User: The target is a bacterial cupin domain-containing protein: MDKNAHSLIARPLAQASHLIGLCAPSQVRVLGPHEKLDPASDWIIGIKPFSDGASLHDGHWERHPVGDEVLCLLDGEVRVLLRPQRRGEEAPVLELSAGQMLVVPRGCWHRLEAVQPGRLMFITPARGSEHEKVQP
My starting antibody Fv: VH: DVKLVESGGGLVKPGGSLKLSCAASGFTFSLYFMSWVRQTPEKRLEWVAIIAPDGIETYYSDSVKGRFTISRDNAKNTLYLQMSSLKSEDTAMYYCTRDSPFSFFNNVLGYWGQGTSVTVSS VL: DIQMTQSPASLSASVGETVTITCRASGNVDKNLAWYQQKQGKSPQLLVYNAKLLEDGVPSRFSGSGSGTQYSLKINSLQPEDFGSYYCQHSYDVPYTFGGGTKLEIK

Co-folded model of the target and the binder:
Amino acid sequence: MDKNAHSLIARPLAQASHLIGLCAPSQVRVLGPHEKLDPASDWIIGIKPFSDGASLHDGHWERHPVGDEVLCLLDGEVRVLLRPQRRGEEAPVLELSAGQMLVVPRGCWHRLEAVQPGRLMFITPARGSEHEKVQP
Amino acid sequence: DVKLVESGGGLVKPGGSLKLSCAASGFTFSLYFMSWVRQTPEKRLEWVAIIAPDGIETYYSDSVKGRFTISRDNAKNTLYLQMSSLKSEDTAMYYCTRDSPFSFFNNVLGYWGQGTSVTVSS
Amino acid sequence: DIQMTQSPASLSASVGETVTITCRASGNVDKNLAWYQQKQGKSPQLLVYNAKLLEDGVPSRFSGSGSGTQYSLKINSLQPEDFGSYYCQHSYDVPYTFGGGTKLEIK
């Protein structure tokens, strides 16, 4: 069932139930929660509620080789950790407070820690994301 | 600790109805997709249904669409499966599974309950 | 809908051997593939997600690999506790589907 255009017009979208795909040329698609792998979209926008590290992919490094990512914290508090260049070095840490945005450059390994529960808006390349488990 | 406990299974005649429940604890229930998966007597695993964290978006396998309804009560940390118009092919062990949080990079059935048995027989 | 073809359906091997189980998807699942182990009388347990990431507590002798439509689970240095059934499953989109399973028996 194709719901994209009619869903966008028919109702406001709830957070944590839909994603928005940005497609060339200047089209917007409404995606269900399982459609983030939409081949027509270049970017995916979503709002992710979180209460703890597990809801923010705790224990995983992430990078986006093919594009930059924007993180916008709507409420709560998050730390963004960048992967150290050498094992044993301290991870550089950026604090992200409610109302702030951060650009994560393409190829940059990062992970998130939940400091206070909240909601994170992300604008992320639609494909090519890579994940690795955090090693002791 | 994540814990999922199914109940409500039993013996029912074809055309009958049952409602399965799954009590969840040890995690923030309202942030996760939840799924039902069944295992047939032939040991095949079949995904049955999934429900989004807020309970609004639901998806069903074709074999149960129109006959089964997945729902959740986030205030009670409980997942449900209302089964109607049951057929002998619905005979299986039904598992409650915790799927991923919203927008996890990979949907995965990380935790499974012990199951509740449903037998549809004359 | 994407179907998973899992092979072999059964496999006998000795302790210490290396075994490989394969799954072929009828369409690209883009590493949205998991492996489960089910021991007799128990519910399935997650071993591998995202094609190659091990669930916490899973021994390193297990490894997953693959991309696109072709995926494998490898068990190095097979142990007595590894016998049971193994299932692959894609989560690329709904419906999720499982492979038919592989029963691993220890000689």
């Amino acid at each position: 069932m194709d719901k994209n255009a009619h869903s966008l017009i028919a109702r406001p979208l709830a957070q944590a139930s839909h994603l928005i795909g940005l497609c060339a040329p200047s089209q917007v698609r409404v995606l269900g929660p399982h459609e983030k792998l939409d081949p027509a979209s270049d970017w995916i926008i979503g709002i992710k509620p979180f209460s703890d590290g597990a809801s923010l992919h705790d224990g995983h490094w992430e990078r986006h080789p093919v594009g930059d990512e924007v993180l916008c914290l709507l409420d709560g508090e998050v730390r963004v950790l960048l992967r150290p260049q050498r094992r044993g070095e301290e991870a550089p840490v950026l604090e992200l407070s409610a109302g702030q945005m951060l650009v994560v450059p393409r190829g940059c390994w990062h992970r998130l820690e939940a400091v206070q529960p909240g909601r994170l808006m992300f604008i992320t390349p639609a494909r090519g994301s890579e994940h690795e488990k955090v090693q002791p | 600790d994540v814990k999922l406990v199914e109940s409500g299974g039993g013996l029912v005649k074809p055309g009958g109805s049952l409602k399965l429940s799954c009590a969840a604890s040890g995690f923030t229930f309202s942030l996760y997709f939840m799924s039902w998966v069944r295992q047939t007597p032939e040991k095949r695993l079949e995904w049955v249904a999934i429900i989004a964290p807020d309970g609004i978006e639901t998806y069903y396998s074709d074999s149960v669409k129109g006959r089964f309804t997945i729902s959740r009560d986030n205030a009670k940390n409980t997942l449900y499966l209302q089964m109607s118009s049951l057929k002998s092919e619905d005979t299986a062990m039904y598992y409650c599974t915790r799927d991923s949080p919203f927008s996890f990079f990979n949907n995965v059935l990380g935790y499974w309950g012990q199951g509740t048995s449903v037998t549809v027989s004359s | 809908d994407i179907q998973m073809t899992q092979s072999p359906a059964s496999l006998s091997a000795s302790v210490g051997e290396t075994v490989t189980i394969t799954c072929r998807a009828s369409g690209n699942v883009d590493k949205n593939l998991a492996w489960y182990q089910q021991k007799q009388g128990k519910s399935p347990q997650l071993l591998v997600y995202n094609a190659k990431l091990l669930e916490d507590g899973v021994p390193s002798r297990f490894s997953g690999s693959g991309s696109g439509t072709q995926y494998s689970l490898k068990i190095n240095s097979l142990q007595p506790e590894d016998f049971g059934s193994y299932y692959c499953q894609h989560s690329y989109d709904v419906p999720y589907t499982f492979g038919g399973g592989t029963k691993l028996e220890i000689k």
Where does it sit?

Expert: In the model, the heavy-chain loops meet the target around A16–L19, P33–K36 and I47–H60, while the light chain reaches H34, L37, H60 and K133. Antibody residues carry H: or L: and are numbered sequentially along each chain; unprefixed residues are the target's. Every structure and outcome here is computed, not measured.

User: Does H:L31→A/H:F102→L/H:F104→I make it stick better?

Expert: No, predicted binding gets worse. H:L31 lay against P49, F50 and S51, whereas alanine only grazes P49. Leucine keeps just A16 and L19 from H:F102's broad patch, and H:I104 trades K36 and H57 for I44 and T124. The smaller side chains probably cover too little surface. We keep the start as the working design.

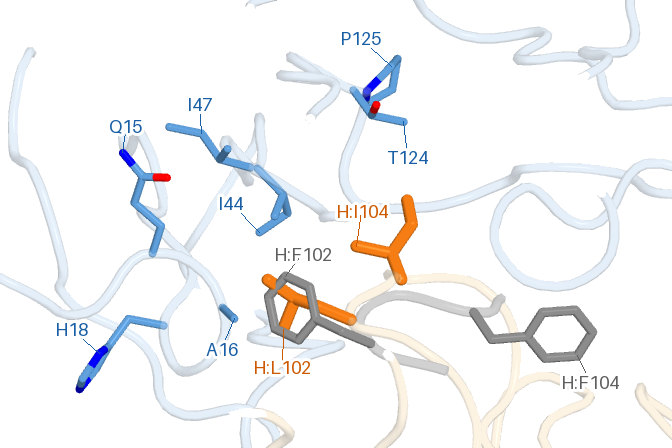
H:F102→L/H:F104→I near A16, I44 and T124, with old side chains gray, new ones orange and target residues blue. Each close-up shows one of several predicted models, with close polar atoms joined by dashes; the description keeps to bonds found in a majority of the models.

User: My colleague thinks H:A52→T/H:D99→L/H:F104→N binds more poorly. Is that true?

Expert: No, it is predicted to bind more strongly. H:N104 gives up phenylalanine's K36 and H57 contacts but hydrogen-bonds to E69 and T124 beside F122, suggesting that this pocket suits a small polar group. H:T52 adds a hydrogen bond to S17, H:L99 brushes H34, and H:Y32 now engages S55. The credit can't be divided, and all three mutations enter the working design.

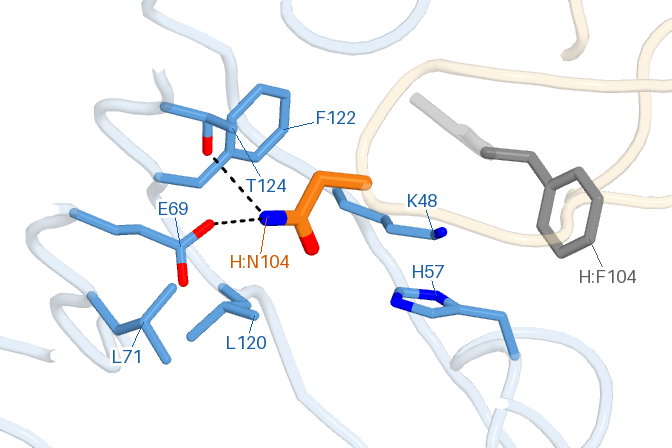
H:F104→N near E69, F122 and T124, with the old binder overlaid on the new pose.

User: Does the next step, H:N106→Q/L:V94→Y/L:Y96→T, bind more tightly than the working design?

Expert: No, less tightly in the prediction. H:Q106 reaches P33's backbone and L:Y94 still touches H34, but threonine loses L:Y96's hydrogen bond and packing with H34. That loss may be responsible, along with H:Y32 leaving S55.

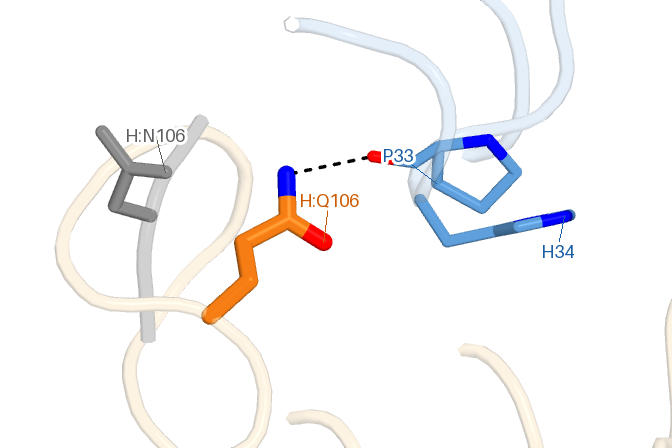
H:N106→Q near P33 and H34, with the old binder overlaid on the new pose.

User: Would H:T28→L/L:N50→H/L:E55→Q leave binding unaffected?

Expert: No, predicted binding drops sharply. Leucine cannot make H:T28's hydrogen bond to S51, and H:Y32 again lets go of S55. L:H50 keeps the bond to H131, and L:Q55 remains marginal at K133. These changes hardly explain so large a fall.

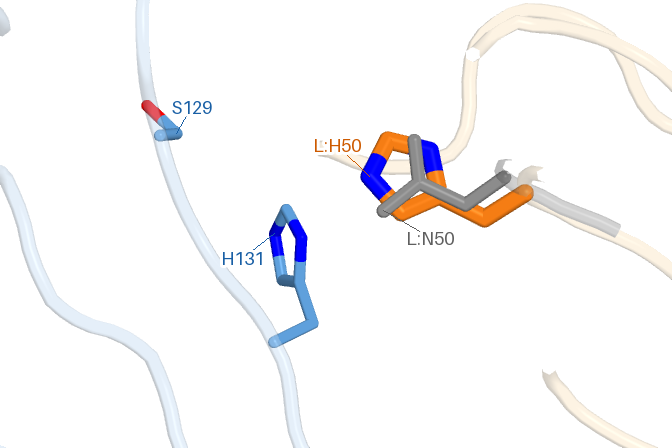
L:N50→H near S129 and H131.

User: Is H:E57→D/H:F102→Q/L:L54→Q worse than the working design?

Expert: Yes, it is predicted to be far worse. H:F102 now rests against H60 and H131, and polar glutamine makes a poor substitute, scarcely touching K48, H57 and H60. The shorter H:D57 keeps its hydrogen bond to H18 but loses packing, while L:Q54 preserves the backbone bond to K133. Lost packing is a plausible cause.

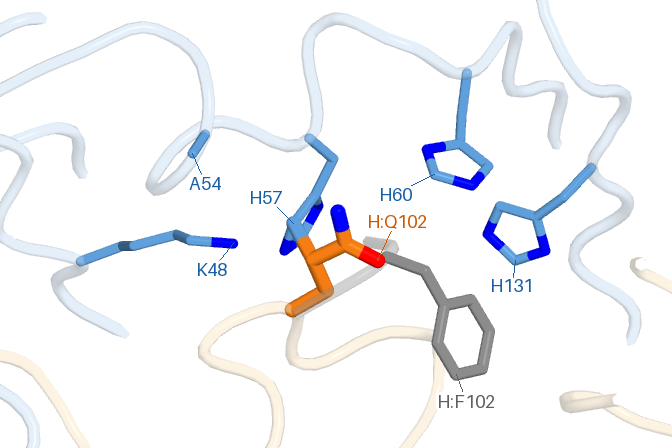
H:F102→Q near K48, H57, H60 and H131.

User: Does H:Y32→A/H:F102→L/L:K31→R improve binding?

Expert: No, modelled binding is much weaker. Alanine removes H:Y32's packing and hydrogen bond at S55, and H:L102 leaves H60 and H131, only skimming H57. L:R31 stays peripheral, like the lysine. Removing two rings from the interface probably costs the most.

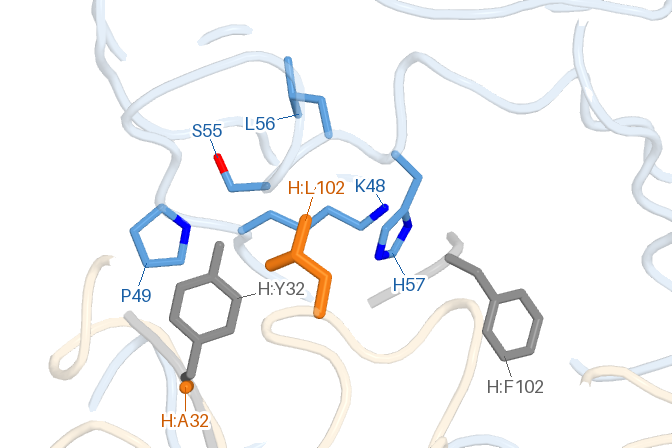
H:Y32→A/H:F102→L near S55 and H57, with the old binder overlaid on the new pose.

User: My colleague expects L:Y49→F/L:S91→L/L:Y96→W to weaken binding. Do you agree?

Expert: Yes, the prediction agrees. L:F49 still lies against H60 but lacks the hydroxyl that bonded to it. Tryptophan loses L:Y96's hold on H34, as threonine did, and L:L91 adds little at K36. Both histidines seem to suit a tyrosine partner. The working design still dates from step 2.

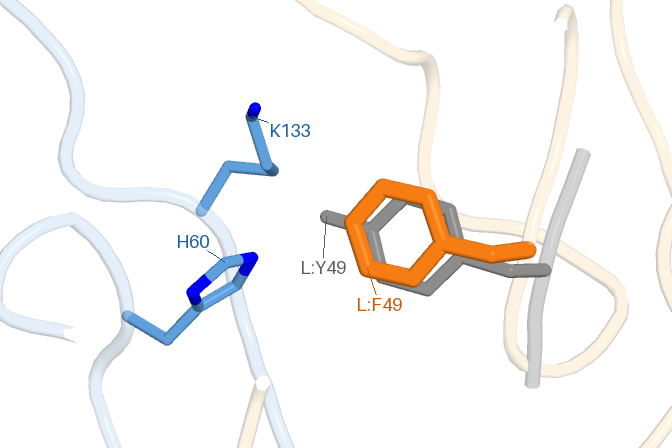
L:Y49→F near H60 and K133.

User: Does H:F33→D/H:E57→A/H:F102→V bind more tightly?

Expert: Yes, it is predicted to bind more tightly. Where H:F33 only packed against P33 and H34, aspartate hydrogen-bonds to H34, a natural partner for a carboxylate. H:A57 gives up H18 but stays against S17. H:V102 swaps ring packing for a backbone hydrogen bond to H131, so a ring there is evidently dispensable in this combination. All three mutations are carried forward.

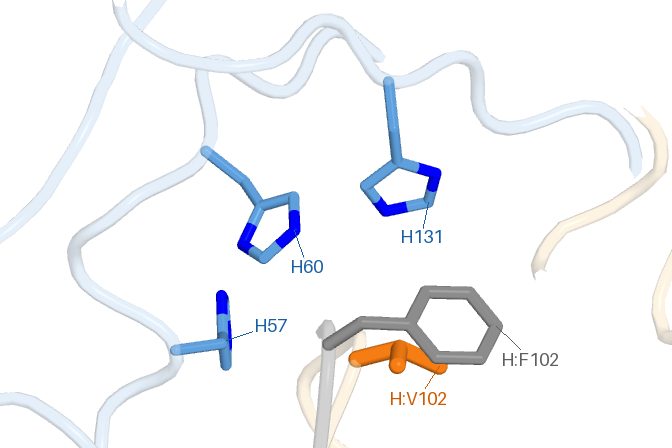
H:F102→V near H57, H60 and H131.

User: Is binding unaffected by H:A57→S/L:D30→R/L:L54→I?

Expert: Yes, essentially unaffected in the model. H:S57 gains hydrogen bonds to S17, but L:R30 loses aspartate's bond to G128 and puts a positive charge beside R127. These may cancel. L:I54 keeps the backbone bond to K133, which needs no particular side chain. The working design stays.

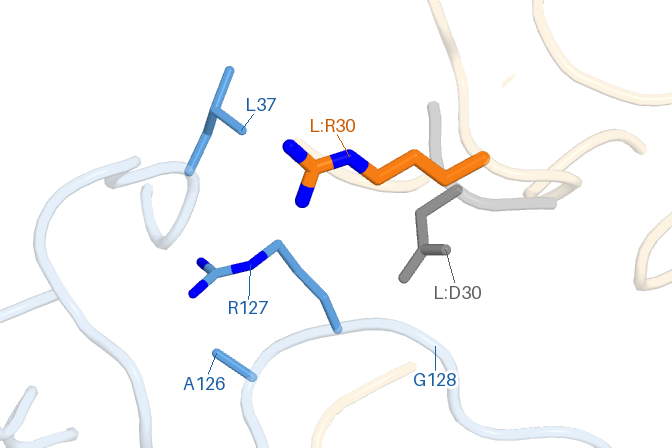
L:D30→R near R127 and G128.

User: Is H:Y32→F/H:T52→V/L:D93→G a worse binder?

Expert: No, it is predicted to be equivalent. H:F32 loses the hydrogen bond but packs against A54 and S55, hinting that the ring matters more than its hydroxyl. H:V52 exchanges the S17 bond for contact with A16. L:G93 sheds aspartate's bonds to the K36 and L37 backbone, and the contacts don't show why that is tolerated. Nothing is carried forward.

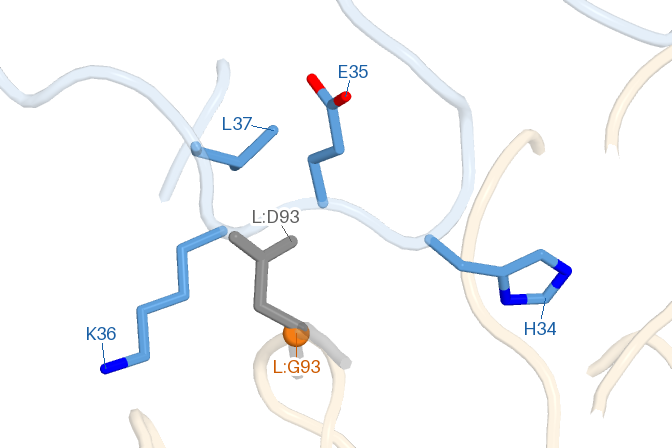
L:D93→G near E35, K36 and L37.

User: Does H:P53→L/H:F105→Y/H:N107→F make it stick better?

Expert: Yes, predicted binding improves. H:Y105 retains phenylalanine's contacts with K36, I44, F122, T124 and A126 and adds hydrogen bonds to the P125 and A126 backbone. H:L53 extends from A16 to P49, and H:F107 packs against H34, which asparagine only brushed. The added nonpolar surface may contribute, and all three join the working design.

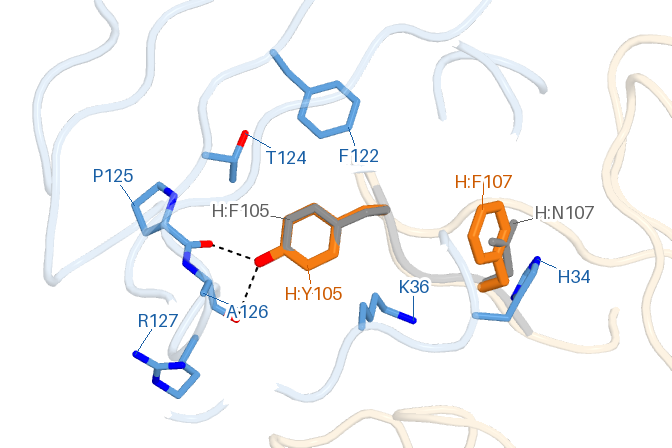
H:F105→Y/H:N107→F near H34, F122, P125 and A126.

User: My colleague suspects H:I50→V/H:Y59→H/H:F107→Y binds more poorly. Is that so?

Expert: Yes, according to the prediction. H:V50 and H:Y107 both maintain contact with H34, but H:Y59 covered H34 and E35, and the smaller histidine barely reaches E35. Thinner packing there is the likeliest explanation.

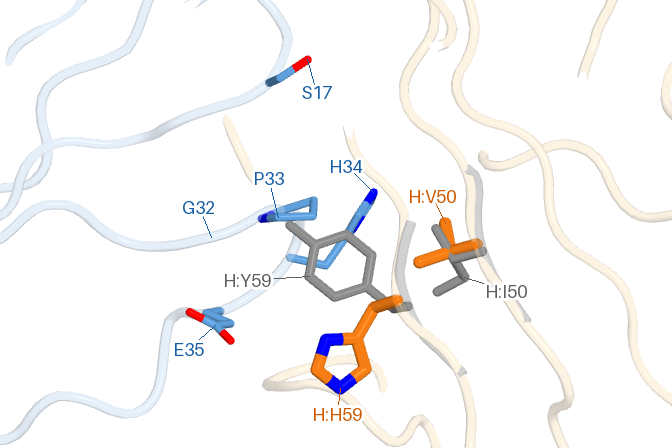
H:I50→V/H:Y59→H near H34 and E35.

User: Does H:N104→D/H:Y105→F/H:N106→I bind more tightly?

Expert: No, about as tightly in the model. H:D104 turns the K48 hydrogen bond into a salt bridge but sits near the like charges of E62 and E69. H:F105 keeps the packing without the backbone bonds, and H:I106 is marginal, as asparagine was. Gains and losses may balance, so the hydroxyl's own worth remains uncertain. We keep the working design.

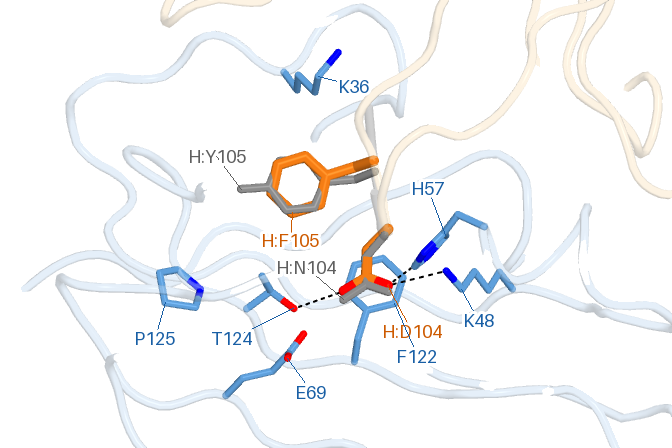
H:N104→D/H:Y105→F near K48, E69, F122 and P125.

User: Would H:D54→E/H:N106→S/L:L53→N leave binding unchanged?

Expert: No, it is expected to drop. H:E54 adds hydrogen bonds at A16 and S17, while H:S106 loses a faint K36 contact. L:L53 spanned H131, E132 and K133, but asparagine retains only K133. That lost nonpolar cover may outweigh the new bonds.

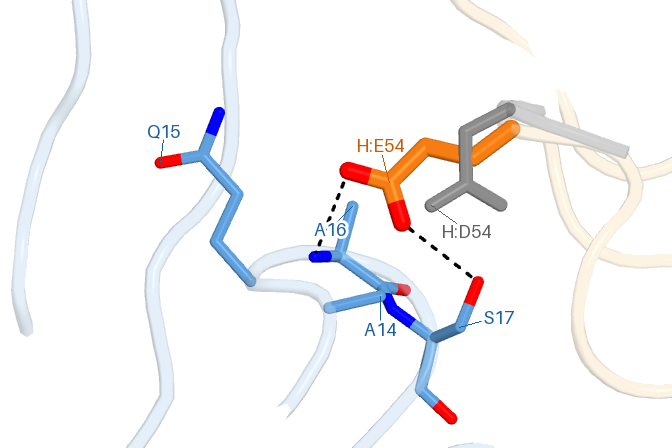
H:D54→E near A16 and S17.

User: Which design is best overall?

Expert: The one combining steps 2, 8 and 11, which has a confidently modelled interface and is predicted to bind far better than the start: VH: DVKLVESGGGLVKPGGSLKLSCAASGFTFSLYDMSWVRQTPEKRLEWVAIITLDGIATYYSDSVKGRFTISRDNAKNTLYLQMSSLKSEDTAMYYCTRLSPVSNYNFVLGYWGQGTSVTVSS VL: DIQMTQSPASLSASVGETVTITCRASGNVDKNLAWYQQKQGKSPQLLVYNAKLLEDGVPSRFSGSGSGTQYSLKINSLQPEDFGSYYCQHSYDVPYTFGGGTKLEIK

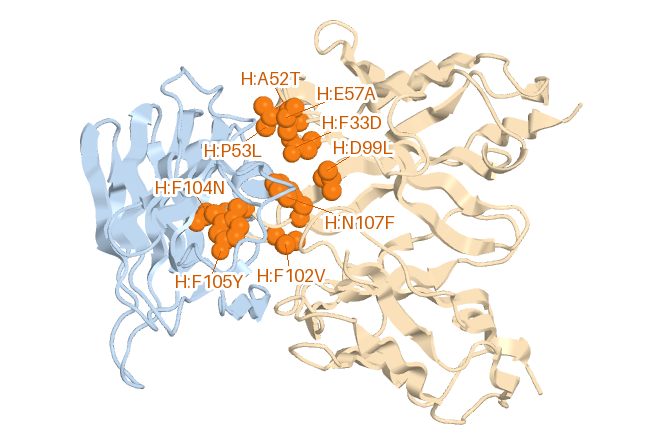
The final complex, with the target pale blue, the binder pale orange and side chains that differ from the start as orange spheres.

User: What does this target want from a binder?

Expert: Since mutations came in groups, individual roles are inferences. The predictions favor a small polar residue at H:104, facing K48, E69 and T124, with an aromatic at H:105 against I44 and F122. Around H34, they favor hydrogen bonds from H:D33 and L:Y96, with ring packing from H:Y59 and H:F107. They also favor an aromatic at H:32 against S55, tyrosine at L:49 against H60, and leucines at H:53 and L:53.

Avoid shrinking H:L31, H:Y32 or H:Y59, replacing L:Y96 or H:T28, or making L:53 polar. At H:102, valine appears in an improved design, while leucine and glutamine appear only in designs predicted to be weaker. Extra hydrogen bonds near S17 do not reliably help when contacts elsewhere are given up.